Designing a minibinder against a rubrerythrin domain

The surface this binder covers is formed by two target helices, with aromatic and aliphatic side chains down the middle and charged ones around the rim. It belongs to a rubrerythrin diiron-binding domain-containing protein from Actinomycetota.

Target sequence: MMLVEQAYCDALRIAFEFEHNGEVFYRQLIDKVTDPFAKKVLVFLADEEVEHTRKIVAFNDHLLGNGDFDIATECSLDLTDRIQKLVEDRMKSTEKGVEPLADDIDIYDIALTMETRSYELYEKALEEAEDERVETFFRFMVAEEQQHYDLLANSKKYLTDPAYYFAEYGGWIFG

Starting binder: SELVDEILEIIKENSSSVDEFAVYLQKAMIAILSEVSKRGLKVKKYIKLMKEMVKELEKYEAENQ

This is the structural model for those sequences.
Amino acid sequence: MMLVEQAYCDALRIAFEFEHNGEVFYRQLIDKVTDPFAKKVLVFLADEEVEHTRKIVAFNDHLLGNGDFDIATECSLDLTDRIQKLVEDRMKSTEKGVEPLADDIDIYDIALTMETRSYELYEKALEEAEDERVETFFRFMVAEEQQHYDLLANSKKYLTDPAYYFAEYGGWIFG
Amino acid sequence: SELVDEILEIIKENSSSVDEFAVYLQKAMIAILSEVSKRGLKVKKYIKLMKEMVKELEKYEAENQ
């Protein structure tokens, strides 16, 4: 028990810090983007970072014997449905689009780098995991970060080429 | 810029891994954004600084595989 706790303590601490910093970062950027959909994506990702910090703490406590963490419930795959709803609401909106600013595109690029780092962090932790519970947790986190990356990448494409993106991606890619 | 380079060297010297460097870099970016907001500095200048910091993360990763 204690050896398992020590082996993963640094990885979970670093992951917690990275997710917490990411949440703060996304929330500070919400008022800096011009496009209303970009704001919704940043809010969504900030909320996801908060949920990830909760799961990391709960999982760490579980490994220490200090609480319940039902992996089957906590690591369920409902993110795809939540992302699909976010994108579908955008695609069905009749609101006028806002001309994208270069700053909005740059903010997407920075966010993509951050999500890439999160993915790499969890992938490295998954490769080093020897405990079946830890493997399951980090595999779930890797899958979550990949979906966050895809959301950002597709949102950036929409921002730079909305006419083509609507024709190509209008729900059938996510649906 | 010379200031960004100095900040990144301090972070690099205090990091034992690429992951730790990335965490400290995030903290620095948040602190800079907070100061930009408090002082009314232009967001455009902040974005330029953030891009420079991201480039240093990529360089550090390549050097410390």

The 65-residue binder lays its second and third helices across a patch that includes target Phe18, Phe25 and Ile110. All structures here are predicted, and every verdict on binding is computed from them, not measured. Each round makes swaps in the baseline, the best design so far.

Q: What happens with methionine in place of Gln26 and glutamine in place of Ile30, both on the binder's second helix?

A: The pair is expected to hurt badly. Gln26 hydrogen-bonds to the backbone of target Phe18, and Ile30 rests against target Asn21, Val24 and Phe25. The variant cannot be placed reliably, perhaps because polar and oily side chains have traded places.

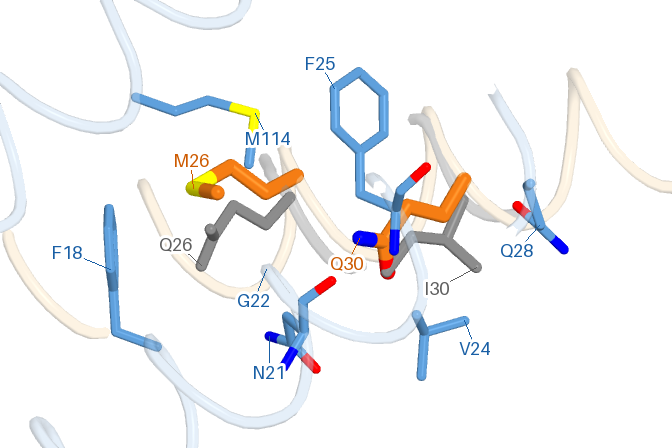
Gln30 and Met26 overlaid on the earlier pose near target Phe18 and Phe25, with old side chains gray, new ones orange and target residues blue. Dashes in these pictures mark polar contacts in a single prediction; some don't hold up in repeat predictions, and the text doesn't count them.

Q: What about alanine in place of both Gln26 and the third helix's Val54?

A: This is expected to hurt greatly, and no dependable binding mode emerges. Alanine cannot supply Gln26's hydrogen bond and offers target Thr113 less surface than valine, so either loss could matter.

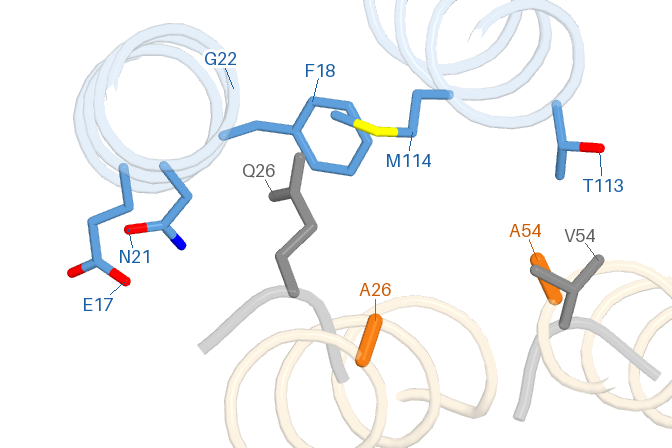
Ala26 and Ala54 on the earlier pose, near target Phe18 and Thr113.

Q: How does the third helix take histidine in place of Tyr46 and glutamine in place of Glu61?

A: Expect it to hurt severely. Tyr46 only grazes target Phe25 and Leu29, while Glu61 forms a salt bridge with target Arg117. Neutral glutamine would forfeit that bridge, but the variant's placement is too uncertain to show a cause.

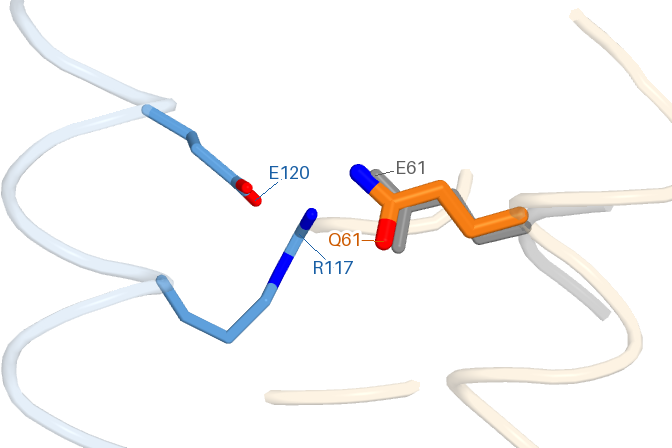
Gln61 on the earlier pose, near target Arg117 and Glu120.

Q: What does arginine do in place of both Ser34, on the second helix, and Lys44, on the third?

A: Together the swaps are expected to hurt sharply, leaving no trustworthy pose. The original residues merely brush target Gln28 and Asp103, respectively, so their contacts explain little.

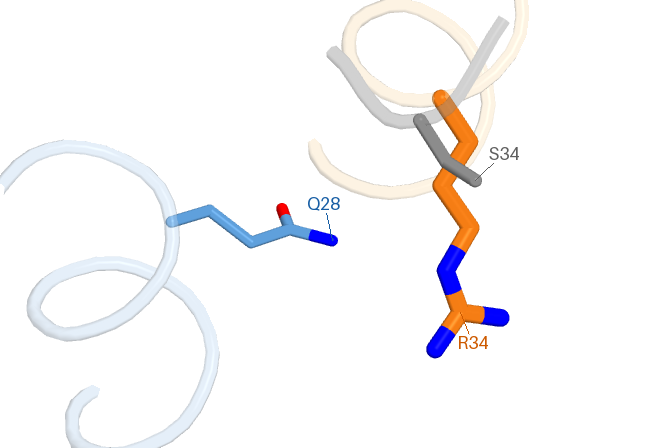
Arg34 on the earlier pose, beside target Gln28.

Q: And isoleucine in place of Ala22, with phenylalanine in place of Ile30?

A: This round is expected to hurt heavily. On the second helix, Ala22 sits against target Phe18 and Ile30 against target Phe25. Larger side chains may crowd those rings, though there is no reliable complex to inspect.

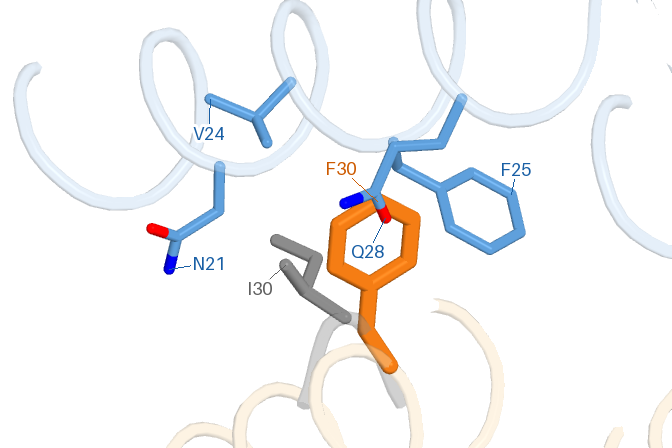
Phe30 on the earlier pose, near target Val24 and Phe25.

Q: What follows from aspartate in place of Lys42, in a binder loop, and arginine in place of Lys44?

A: The pair is expected to help greatly, and it becomes the baseline. Arg44 lies against target Asp103 and forms a salt bridge with target Asp104, while position 42 still makes no lasting contact. The binder shifts, and its Lys48 pairs with target Asp106. Since Arg44 also appears in a losing round, its bridge alone may not explain the gain.

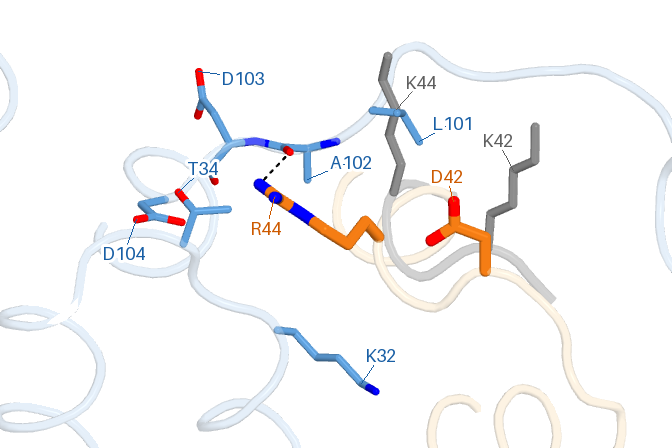
Arg44 and Asp42 with target Asp103 and Asp104, the old binder overlaid on the new pose.

Q: What if the first helix carries alanine in place of Glu2 and leucine in place of Ile10?

A: Little change is expected, and the baseline stays. Neither position holds a steady contact with the target, before or after.

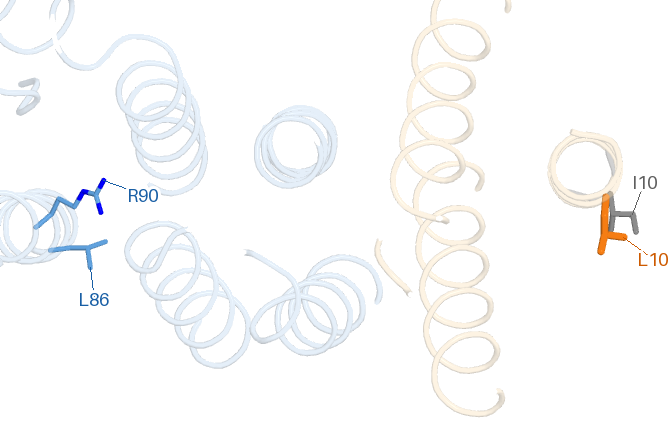
Leu10 with target Leu86 and Arg90.

Q: How about aspartate in place of the second helix's Ser37, and lysine in place of Arg44?

A: These swaps are expected to help, and both are carried forward. Where Ser37 has no stable partner in the baseline, Asp37 forms a salt bridge with target Lys32. Lys44 still touches target Asp103 but gives up the bridge to Asp104. The new charge pair plausibly outweighs the lost one.

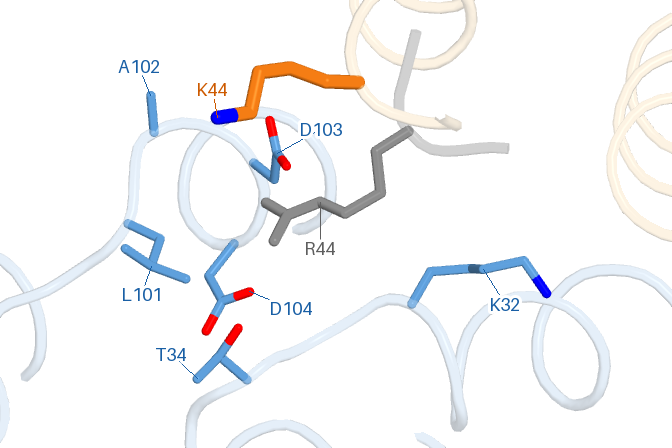
Lys44 with target Asp103 and Asp104.

Q: What comes of glutamate in place of Asp19, on the second helix, and methionine in place of Leu57, on the third?

A: Predicted binding stays about level, so neither is kept. Glu19 preserves the salt bridge to target Lys124 but not the one to Arg117, which Met57 leans on as leucine does. Similar chemistry seems to do a similar job.

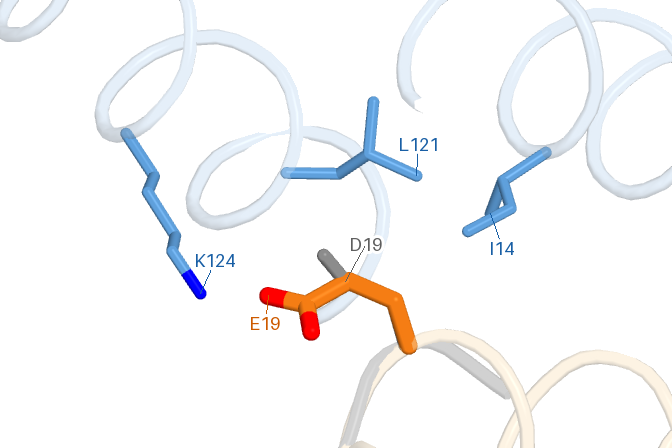
Glu19 with target Ile14, Leu121 and Lys124, the old binder overlaid on the new pose.

Q: What happens on the third helix with glutamate in place of Val43 and valine in place of Ile47?

A: The combination is expected to hurt. Glu43 touches target Lys32, as valine does, without gaining a salt bridge. The shorter Val47 meets target Ala102 instead of Asp103 and Ile107, which may weaken hydrophobic packing.

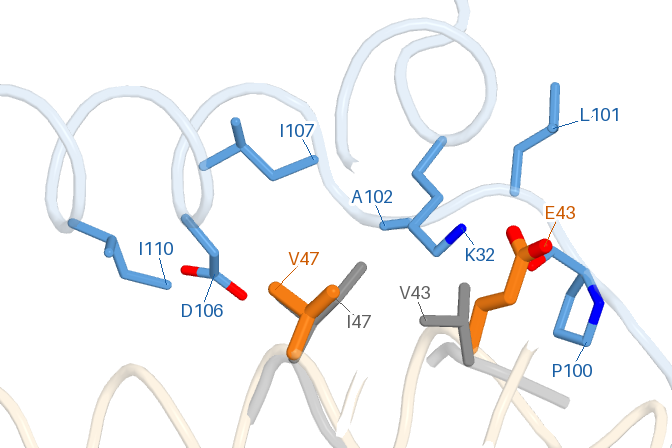
Val47 and Glu43 with target Lys32, Ala102 and Ile107, the old binder overlaid on the new pose.

Q: And arginine in place of Asp37, with phenylalanine in place of the third helix's Met50?

A: Expect this to hurt a great deal, with no credible pose. Arginine would face target Lys32 with a like charge, and a rigid ring may not fit where flexible Met50 nestles against target Phe25 and Ile110.

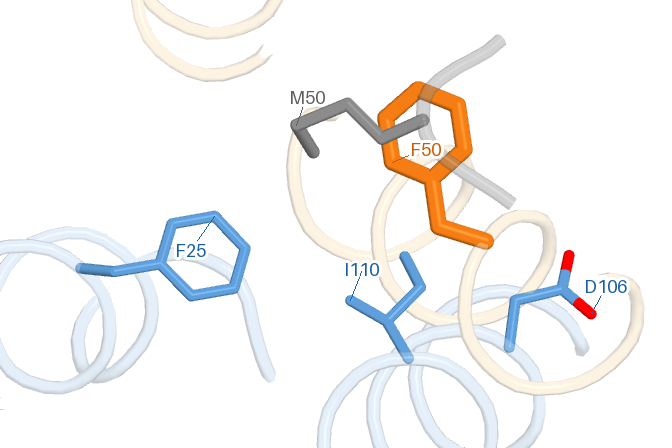
Phe50 on the earlier pose, near target Phe25 and Ile110.

Q: What about asparagine in place of Ser34 and glycine in place of the third helix's Glu58?

A: The expected effect is neutral, and the baseline stands. Asn34 keeps the hydrogen bond to target Gln28 and adds one to Gln84, while Gly58 loses the bond to target Thr113. Gains and losses may cancel.

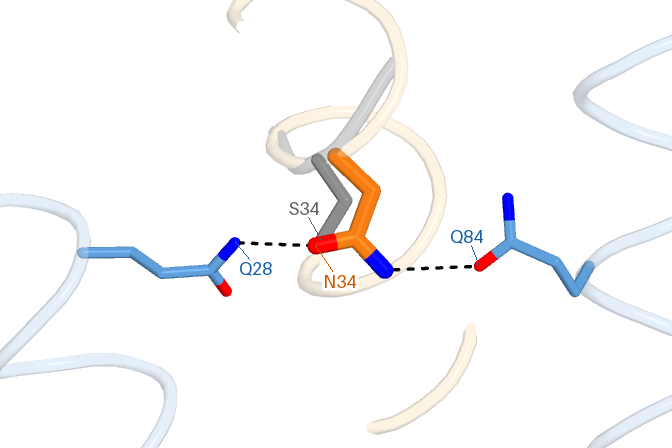
Asn34 with target Gln28 and Gln84, the old binder overlaid on the new pose.

Q: How does the binder fare with phenylalanine in place of the second helix's Leu33 and glutamate in place of Leu57?

A: These are expected to hurt, although Glu57 turns a packing contact with target Arg117 into a salt bridge. Phe33 reaches target Lys32 but leaves Phe25, and binder Gln26 loses its hydrogen bond. A disturbed center may cost more than the rim gains.

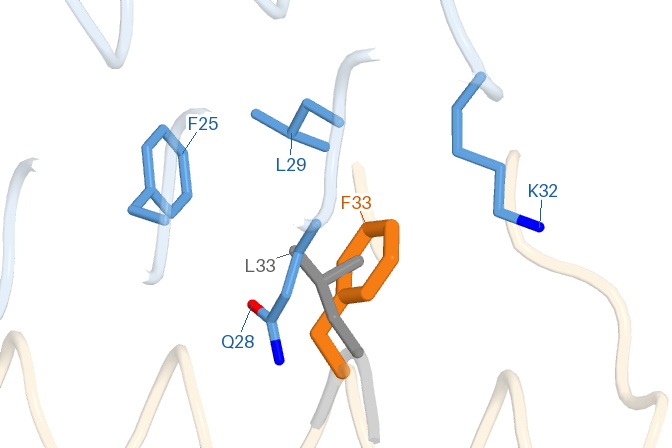
Phe33 with target Phe25, Gln28, Leu29 and Lys32.

Q: What if the binder has arginine in place of Gln26 and leucine in place of Val54?

A: No real difference is expected, and neither is adopted. Arg26 retains the hydrogen bond to target Phe18's backbone and extends to Phe25 and Met114. Leu54 covers target Ile110 and Thr113 as valine does. Preserving both roles may be why the pair is tolerated.

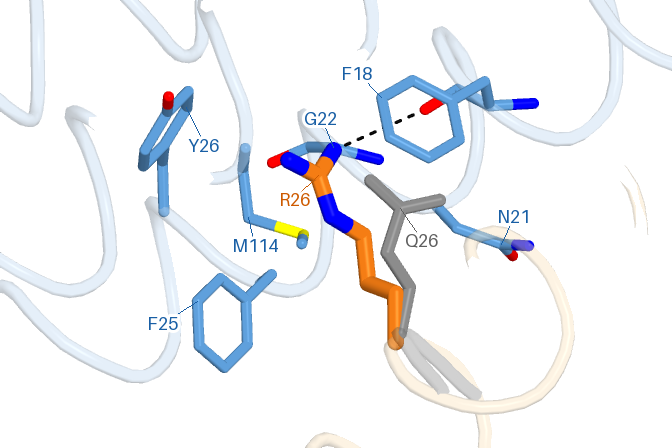
Arg26 with target Phe18, Phe25 and Met114, the old binder overlaid on the new pose.

Q: What follows from lysine in place of Asp37 and methionine in place of Val43?

A: This round is expected to hurt severely. Met43 still touches target Lys32, but Lys37 loses the salt bridge to it and the binder shifts. Charge reversal is the likelier cause, though it is never tested alone.

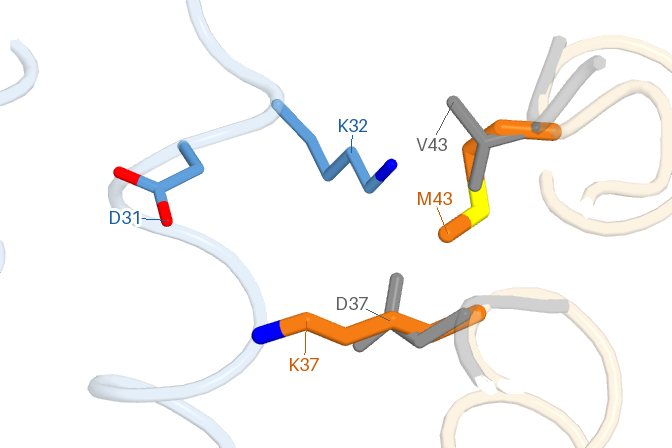
Met43 and Lys37 with target Asp31 and Lys32.

Q: What does tyrosine do in place of both Val18, on the second helix, and Glu58?

A: It is expected to hurt. Tyr18 keeps valine's contact with target Arg117, and Tyr58 touches target Thr113 without glutamate's hydrogen bond. That bond also disappears in neutral rounds, so the contacts leave this result unexplained.

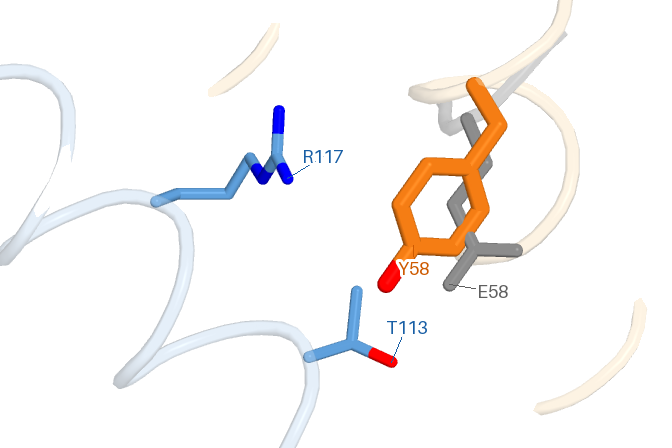
Tyr58 with target Thr113 and Arg117.

Q: How about tyrosine in place of Ile30 and isoleucine in place of Leu33?

A: The pair is expected to hurt badly. Ile33 keeps leucine's partners, but Tyr30 and binder Met50 both lose touch with target Phe25. Poorer coverage of that ring is a plausible reason.

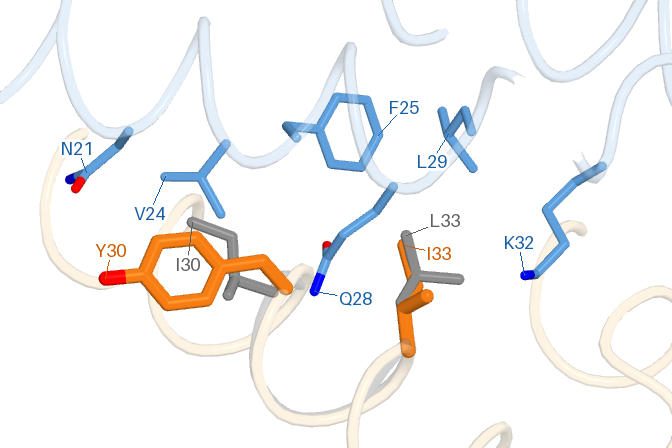
Tyr30 and Ile33 with target Val24, Phe25 and Gln28.

The best design comes from the eighth round and is predicted to bind far better than the start. With Lys44 restored, it differs only by Asp37 and Asp42.

Final binder: SELVDEILEIIKENSSSVDEFAVYLQKAMIAILSEVDKRGLDVKKYIKLMKEMVKELEKYEAENQ

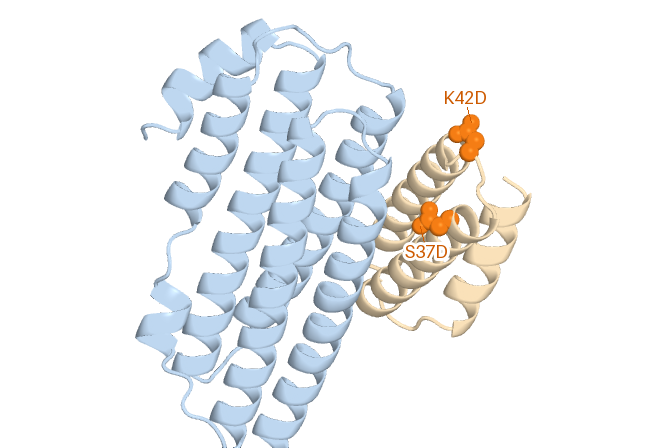
The final complex, with the target pale blue, the binder pale orange and changed side chains as orange spheres.

The predictions favor a nonaromatic, hydrophobic center, with binder Met29, Ile30, Leu33 and Met50 around target Phe25, and binder Ile47 and Val54 on target Ile107 and Ile110. At binder position 26 they favor a hydrogen-bond donor, glutamine or arginine, that reaches the backbone of target Phe18. Around the rim they favor complementary charges: binder Asp37 for target Lys32, binder Lys48 and Lys51 for target Asp106, and binder Asp19 and Glu61 for target Arg117. Asp42 belongs to the favored loop despite having no steady partner.

They disfavor a positive charge at binder position 37, aromatic rings at 30, 33 or 50, a polar residue at 30, and loss of the donor at 26. Because every round pairs its swaps, these single-position lessons remain inferences.